# Shaping a nanobody against a RelE/ParE family toxin

The target, a type II toxin-antitoxin RelE/ParE family toxin from Pseudomonadota: MPGRPVIPTRLAKQDVEDELTHYLVDEGSEQAALGFIAEIEQAYDRLAKHPNIGSPRYGYELSLPGLRSWPLDRYAHLIFYIEREDHVEVWRMLNGKRDIPAWLLNDDSAFH

The starting binder, a nanobody (VHH): EVQLVESGGGLVQAGGSLRLSCVASGIAVSDEIMAWYRQPPGNERDWVATIVRPFTLYADSVKGRFTVSRDNAKNTLYLQMNSLEPEDTATYYCWDLYYAIWGQGTLVTVSS

Predicted structure:
């Protein structure tokens, strides 16, 4: 199925790797890791095709025009992304149950 | 400019072996979370295996028969398929999690 390229930032890649390491090493659960990967695959495929479906809520709260978020289904994570002219740029993959960090609200490091 | 190109499919008798290749460009396979999927004729796409350093995870239906490996010098992901069964007949795709990109697929047909 065609769609725009989904291009993650370095931080977004690190977010996913950190969560997978947590599931595989700390929890020892291949099933949790595989479920997480499967939901990311489905989410990225959907965002590649329909980048405007995510909530603009955090974009408004953080005064970052264009920032959207998309929740995973069985996991508490949110994909933070922005639609660019020719791709979807994924900024972060953050666990919503682990406090959306105050640094996201006061620090623009996720956006460099 | 990220591209994945699968090759190595073909016709093989049950009990035989094949090795599929997924040559990547625009990314380094060593840095990515990558997977193999397959789509049997007339059916939905099924997950086969995922490599997420240093782990490799397999679907129960292929454990012990299939092995994923990388050759970083050739920027290639491999799927070694042994003890093939007619139920393994499918178009095989490699997939990159971060870029949400699929290859075009390579057809494997296992005759009884």

The site was largely helical. Target residues Leu20, Leu24, Val25, Leu34, Ile37 and Ile40 formed a hydrophobic surface, accompanied by charged Lys13, Glu17, Glu30, Glu41 and Asp45. Target Tyr44 and a strand carrying Val6 and Pro8 extended the site. Of the binder's three loops, CDR1 reached target Lys13, CDR2 covered the leucines, and CDR3 ran from the strand to Glu41. Numbering is sequential along each chain and follows no antibody scheme.

All structures and changes in binding described here were computed, not measured. Each mutant was built on the best design so far, called the working design, and compared with it.

## The middle of CDR3

The first mutation was tyrosine 98 to isoleucine. The tyrosine lay against target Pro8, Lys13 and Val16, with hydrogen bonds to Glu17 and the Lys13 backbone. For this binder, the mutation was predicted to hinder binding, and it was dropped. The mutant could not be placed reliably on the target, but isoleucine offers neither a broad ring nor a hydroxyl, and either loss could have mattered.

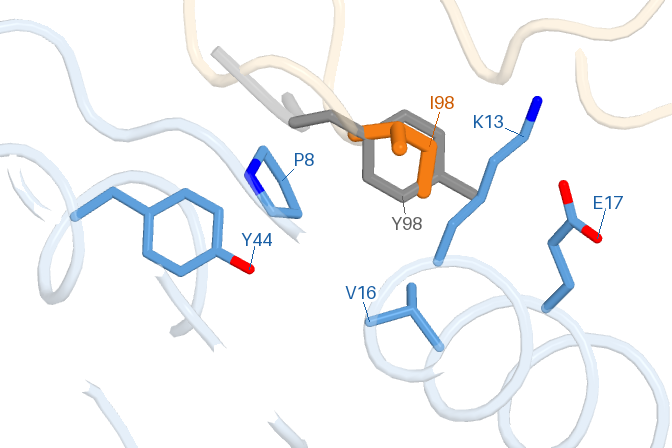
Tyrosine 98 to isoleucine, with the old side chain gray, the new one orange, and target Pro8, Lys13, Val16 and Glu17 blue. In every panel, a dashed line is a polar contact in that particular model; some don't hold up in repeat predictions, and the text doesn't count them.

Leucine 97 to isoleucine altered a side chain resting on target Ile40. Introduced into the binder, it improved the predicted affinity and entered the working design. Isoleucine touched both Ile40 and Glu41 of the target, so branching nearer the backbone may have fitted this helix better. Elsewhere, binder Lys63 gained a salt bridge to target Glu30, while binder Ala100 left target Val6 and Tyr44.

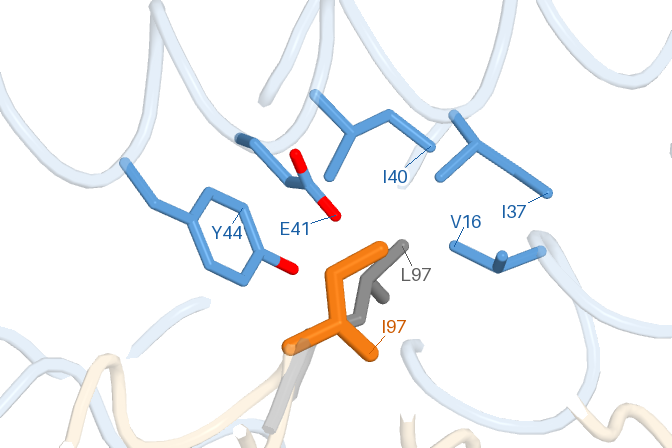
Leucine 97 to isoleucine, beside target Ile37, Ile40 and Glu41.

Isoleucine 97 to arginine put a positive charge at that contact with target Ile40 and Glu41. Against the working design, the mutant was at a large predicted disadvantage. No dependable binding geometry emerged. Despite the nearby glutamate, arginine was probably too long, and too costly to strip of water, for this partly hydrophobic spot.

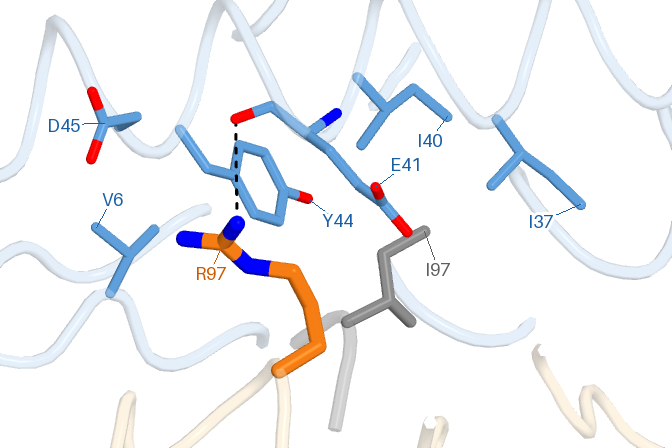
Isoleucine 97 to arginine, with target Ile37, Ile40, Glu41 and Tyr44.

Tyrosine 99 to leucine replaced a ring lying on target Ile7 and Pro8. So altered, the binder was expected to bind about as before, and tyrosine stayed. Leucine only grazed target Val6, suggesting that the ring's contacts with the strand had contributed little.

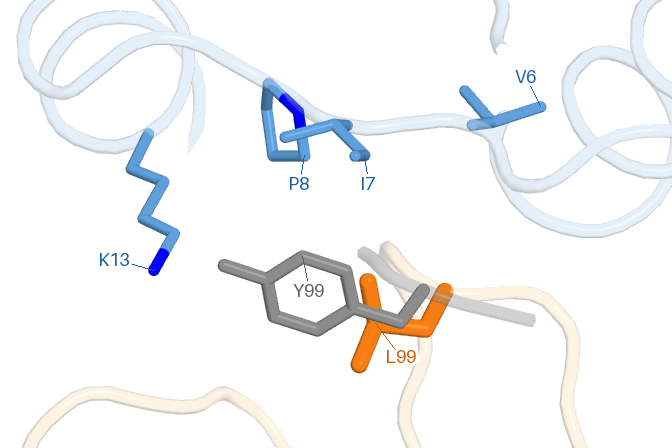
Tyrosine 99 to leucine, near target Val6, Ile7 and Pro8.

## The acidic edges of the site

In CDR2, leucine 57 to tyrosine enlarged a residue touching target Leu24, Glu30 and Leu34. The modelled grip loosened, and leucine was retained. Tyrosine hydrogen-bonded to target Glu30 and kept Leu34 but lost Leu24, while binder Phe55 came away from target Leu24 and Val25. The larger ring seemingly shifted the binder off this hydrophobic patch, a loss that new contacts around target Glu41 and Tyr44 did not repay.

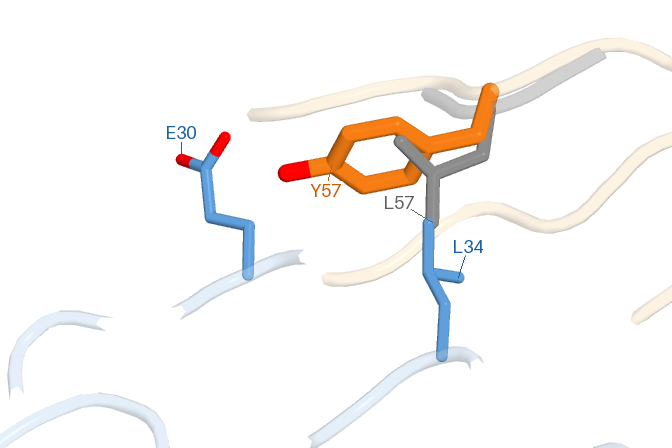
Leucine 57 to tyrosine by target Glu30 and Leu34, with the old binder superimposed on the new pose.

Alanine 100 to arginine lengthened a CDR3 residue that by then had no consistent contact. For this binder, the mutation helped predicted binding, and it was kept. Arginine lay against target Asp45 and formed a salt bridge with it, the likely source of the gain. Binder Trp95 also took over from binder Tyr37 in hydrogen-bonding to target Glu41.

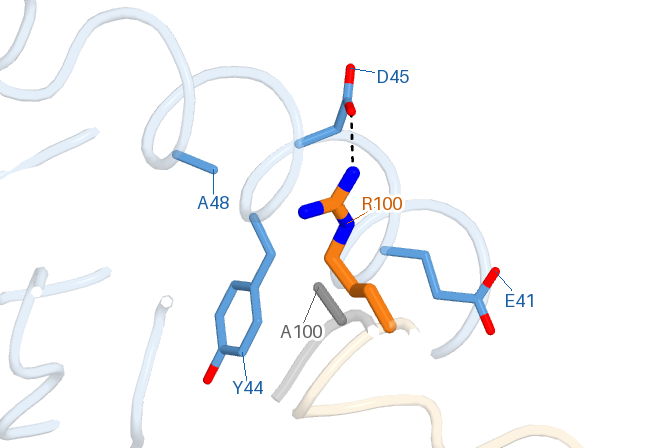
Alanine 100 to arginine, with target Glu41, Tyr44, Asp45 and Ala48.

## Where the three loops meet the helices

Tyrosine 98 to phenylalanine removed the hydroxyl from a ring now set among target Pro8, Lys13 and Tyr44. Computed affinity was essentially conserved, and the working design kept tyrosine. Phenylalanine held the same partners and added target Val16, so the ring alone appeared sufficient in this background.

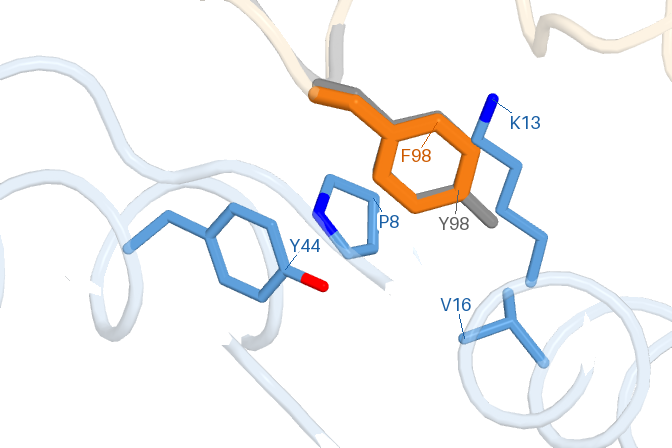
Tyrosine 98 to phenylalanine, among target Pro8, Lys13, Val16 and Tyr44.

Isoleucine 97 to arginine was tried again, with the isoleucine now against target Ile37 and Glu41. The predicted advantage went to the working design by a wide margin. The mutant's placement was again uncertain. A side chain that suited position 100 probably lacked room at 97.

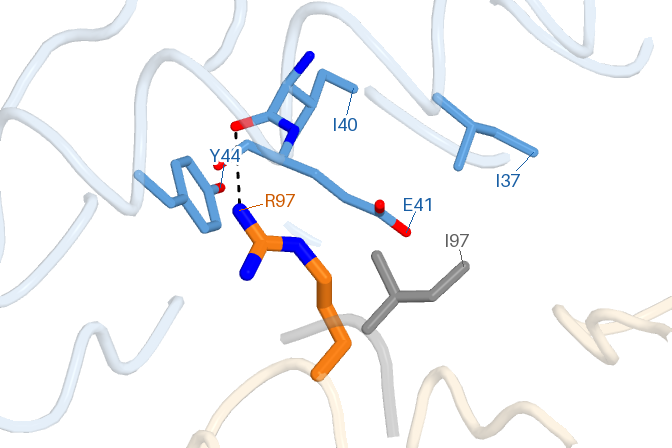
Isoleucine 97 to arginine, facing target Ile37, Ile40, Glu41 and Tyr44.

In CDR1, aspartate 31 to tyrosine changed a residue that just brushed target Lys13. With this mutation, the binder was predicted to bind much as before, so it was not adopted. The new hydrogen bond to target Lys13 involved backbone, and the ring apparently added little.

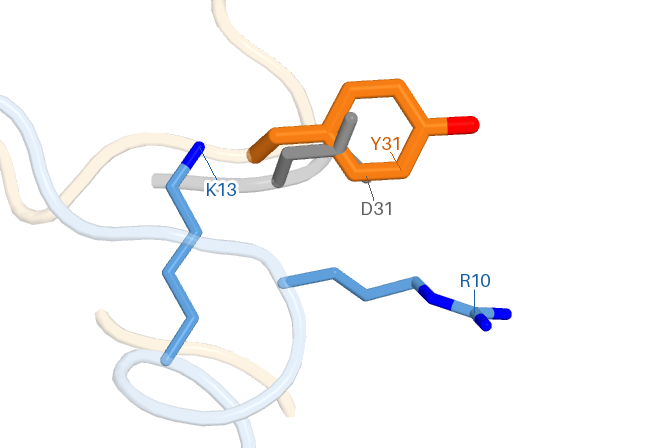
Aspartate 31 to tyrosine, near target Arg10 and Lys13.

One mutant combined phenylalanine 55 to leucine with isoleucine 97 to asparagine. The phenylalanine covered target Thr21, Leu24 and Val25, and the isoleucine met target Ile37 and Glu41. The modelled grip neither tightened nor loosened appreciably, and neither mutation was kept. Leucine retained only target Leu24, asparagine hydrogen-bonded to target Glu41, and other CDR2 residues settled onto target Leu20 and Ile37. Gains may have offset losses, but the separate effects remained unknown.

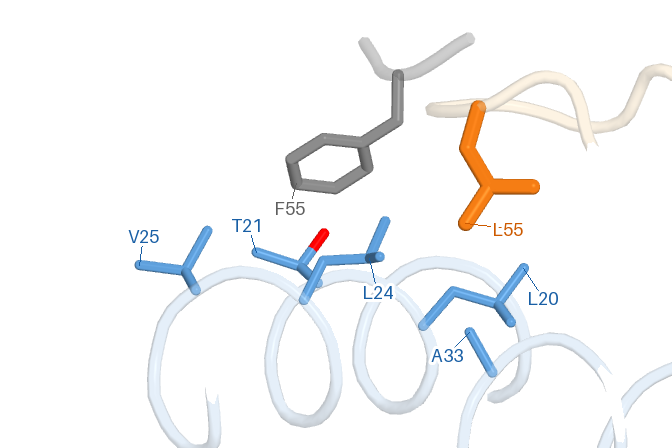
Phenylalanine 55 to leucine, over target Leu20, Thr21, Leu24 and Val25.

Tyrosine 98 to isoleucine recurred, this time replacing a ring against target Pro8, Lys13 and Tyr44. It hindered predicted binding and was set aside. Isoleucine reached target Pro8 and Tyr44 but not Lys13. Phenylalanine had kept that contact in the same background, suggesting that it took a ring to span the gap.

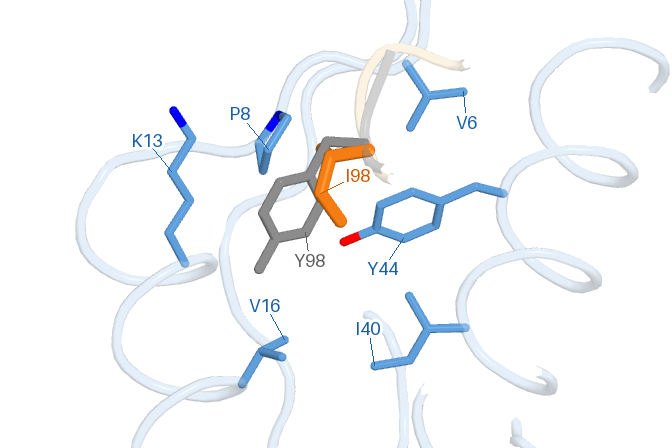
Tyrosine 98 to isoleucine, with target Pro8, Lys13, Val16 and Tyr44.

Aspartate 31 to threonine came together with phenylalanine 55 to tyrosine. The aspartate skimmed target Lys13, and the phenylalanine rested on target Thr21, Leu24 and Val25. The pair gave an improved computed affinity, and both were carried forward. Threonine lay against target Lys13 and hydrogen-bonded to it. Tyrosine covered target Leu20, Thr21 and Leu24 and hydrogen-bonded to Thr21, adding a polar contact while retaining a ring on the patch. Either mutation, or both, could have supplied the gain.

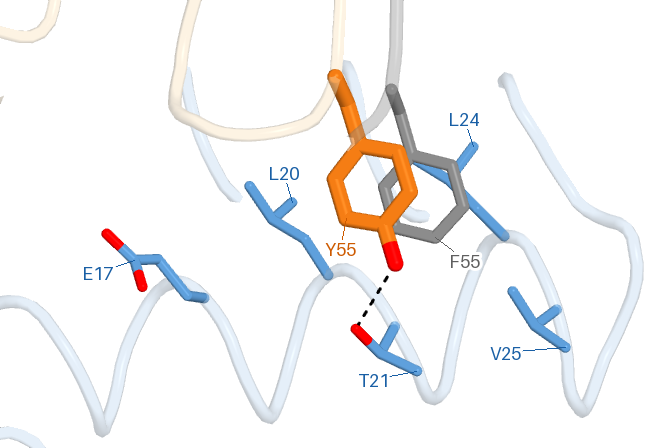
Phenylalanine 55 to tyrosine, beside target Leu20, Thr21, Leu24 and Val25.

## Around target Glu41 and Tyr44

Tryptophan 95 to tyrosine exchanged a CDR3 ring that hydrogen-bonded to target Glu41. In predicted binding the advantage went to the mutant, which became the working design. Tyrosine kept the hydrogen bond and also nestled against the glutamate. The slimmer ring perhaps fitted more closely, although neighbouring CDR3 residues gave up contacts with target Val6, Tyr44 and Ala48.

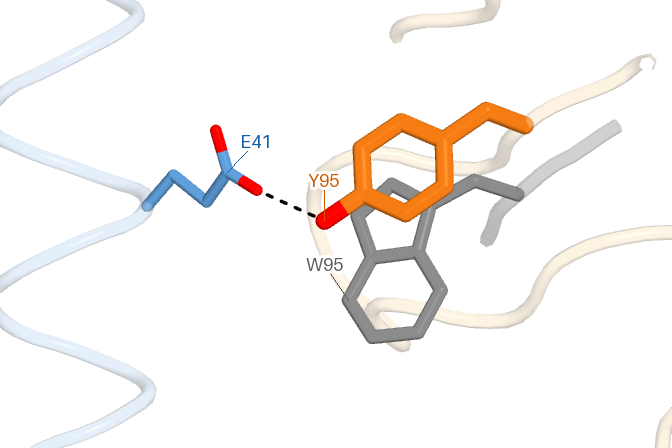
Tryptophan 95 to tyrosine, facing target Glu41.

Tyrosine 98 to isoleucine was then made in this background, where the ring still met target Pro8, Lys13 and Tyr44. The binder was now expected to bind less readily, so tyrosine remained. Contact with target Lys13 vanished again, consistent with isoleucine's shorter reach.

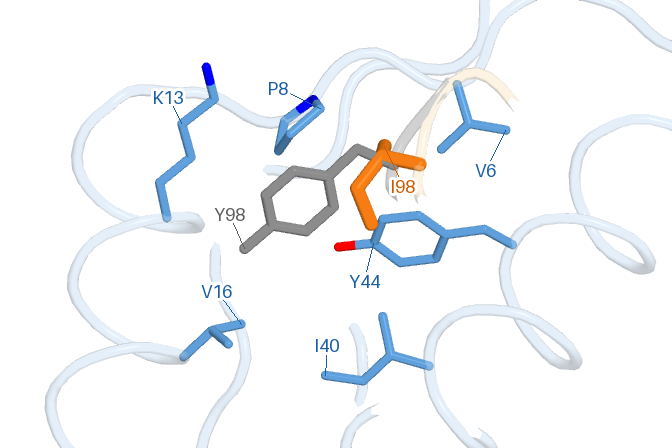
Tyrosine 98 to isoleucine, amid target Pro8, Lys13, Ile40 and Tyr44.

Isoleucine 97 to phenylalanine placed a ring at the contact with target Ile37 and Glu41. The computed grip loosened, and the mutation was discarded. Phenylalanine kept those partners and added target Ile40 and Tyr44, but binder Arg100 lost its close packing against target Asp45. The extra bulk may have disturbed the loop, so touching more of the target did not mean fitting it better.

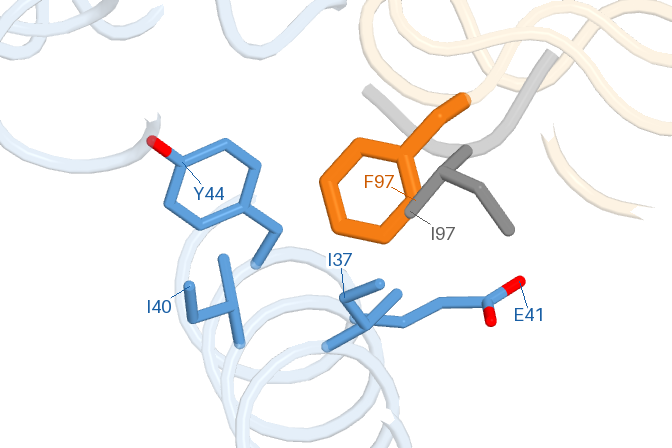
Isoleucine 97 to phenylalanine, with target Ile37, Ile40, Glu41 and Tyr44.

Tyrosine 99 to threonine shortened a residue that leaned on target Ile7. For this binder, the mutation was predicted to help binding, and it was adopted. Threonine made no lasting contact with the target, so the contacts did not explain the gain. An effect on the loop's shape was one possibility.

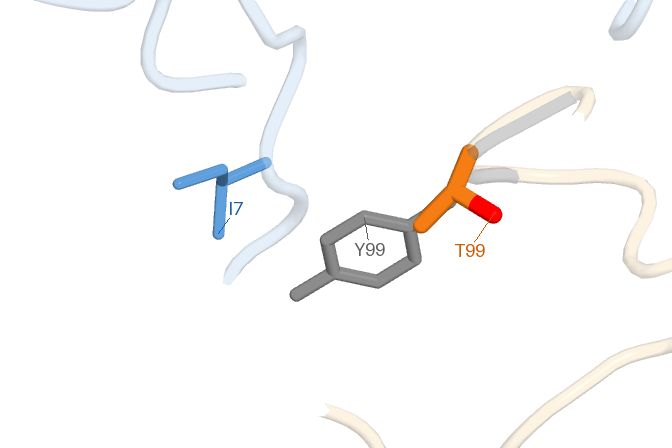
Tyrosine 99 to threonine, near target Ile7.

Threonine 50 to alanine was paired with arginine 100 to glycine. The threonine, in CDR2, lightly touched target Leu34 and Ile37, while the arginine ran along target Glu41 and Tyr44 to its salt bridge with Asp45. Together they left the predicted affinity severely compromised, and both were rejected. No trustworthy model of the complex resulted. The missing salt bridge and glycine's flexibility were plausible causes, though position 50 could also have contributed.

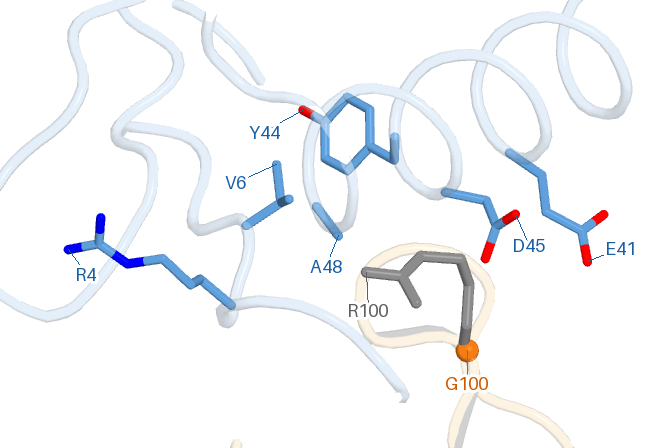
Arginine 100 to glycine by target Glu41, Tyr44 and Asp45, with the mutant superimposed on the earlier design's pose.

Tyrosine 98 to phenylalanine was repeated, with the tyrosine still among target Pro8, Lys13 and Tyr44. The working design held a large predicted advantage. Phenylalanine kept the same partners, but binder Arg100 slipped off target Glu41 and Tyr44, and binder Ile33 left target Ile37. The ring's own contacts did not explain so large a drop. A mutation tolerated earlier had become costly, perhaps because the intervening changes had altered how CDR3 sat.

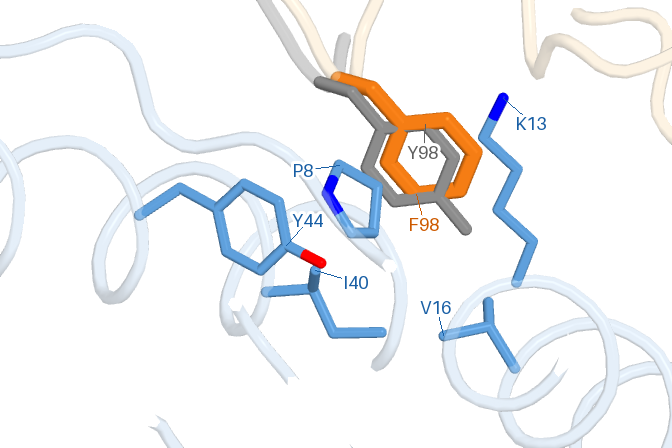
Tyrosine 98 to phenylalanine, beside target Pro8, Lys13, Val16 and Tyr44.

Tyrosine 95 to asparagine changed the residue that lay against target Glu41 and hydrogen-bonded to it. The modelled grip loosened, and tyrosine was retained. Asparagine, polar but probably too short, found no stable partner. Binder Tyr37 engaged target Glu41 in its place, while binder Thr31 and Ile33 lost target Lys13 and Ile37, respectively.

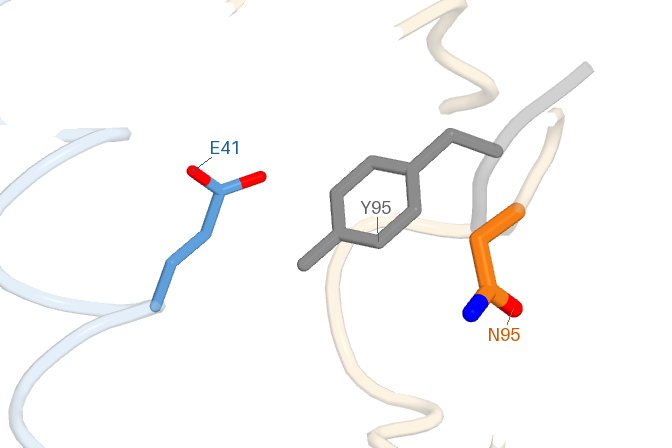
Tyrosine 95 to asparagine, with target Glu41.

## The whole interface

The best design overall: EVQLVESGGGLVQAGGSLRLSCVASGIAVSTEIMAWYRQPPGNERDWVATIVRPYTLYADSVKGRFTVSRDNAKNTLYLQMNSLEPEDTATYYCYDIYTRIWGQGTLVTVSS

It differed from the start by Thr31, Tyr55, Tyr95, Ile97, Thr99 and Arg100. It was predicted to bind far better than the starting nanobody, and its interface was modelled with confidence.

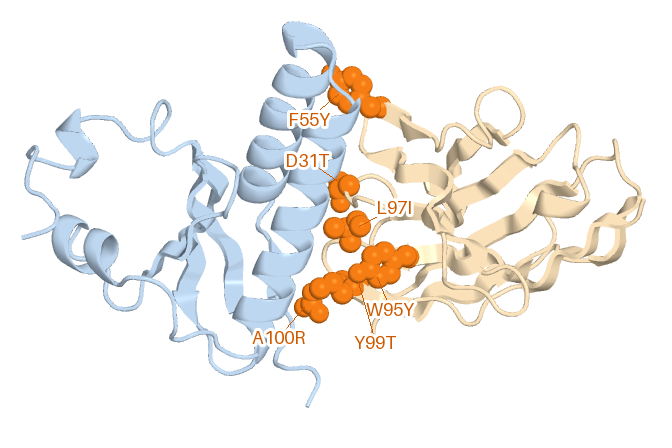
The final complex, with the target pale blue, the binder pale orange, and the side chains that differ from the start as orange spheres.

The predictions favored hydrophobic cover over the helices, bordered by matched polar contacts. Binder Ile33, Trp47, Val52, Tyr55 and Leu57 covered the target's leucine-rich surface, with the tyrosine also hydrogen-bonding to target Thr21. Binder Glu32, Arg53, Lys63 and Arg100 formed salt bridges with target Lys13, Glu17, Glu30 and Asp45, respectively, although only position 100 among these was mutated. Binder Thr31 and Tyr55 were favored as a pair.

In CDR3, the predictions preferred a hydrogen-bonding ring at 95 that reached target Glu41, a compact isoleucine at 97, tyrosine at 98 spanning target Pro8, Lys13 and Tyr44, and a long, positive side chain at 100. Position 99 needed no direct contact and did best as threonine. They disfavored arginine or phenylalanine at 97, tyrosine at 57, a short side chain at 95, and trimming positions 50 and 100 together. At 98, they went against isoleucine in every background tried, and against phenylalanine in the final one.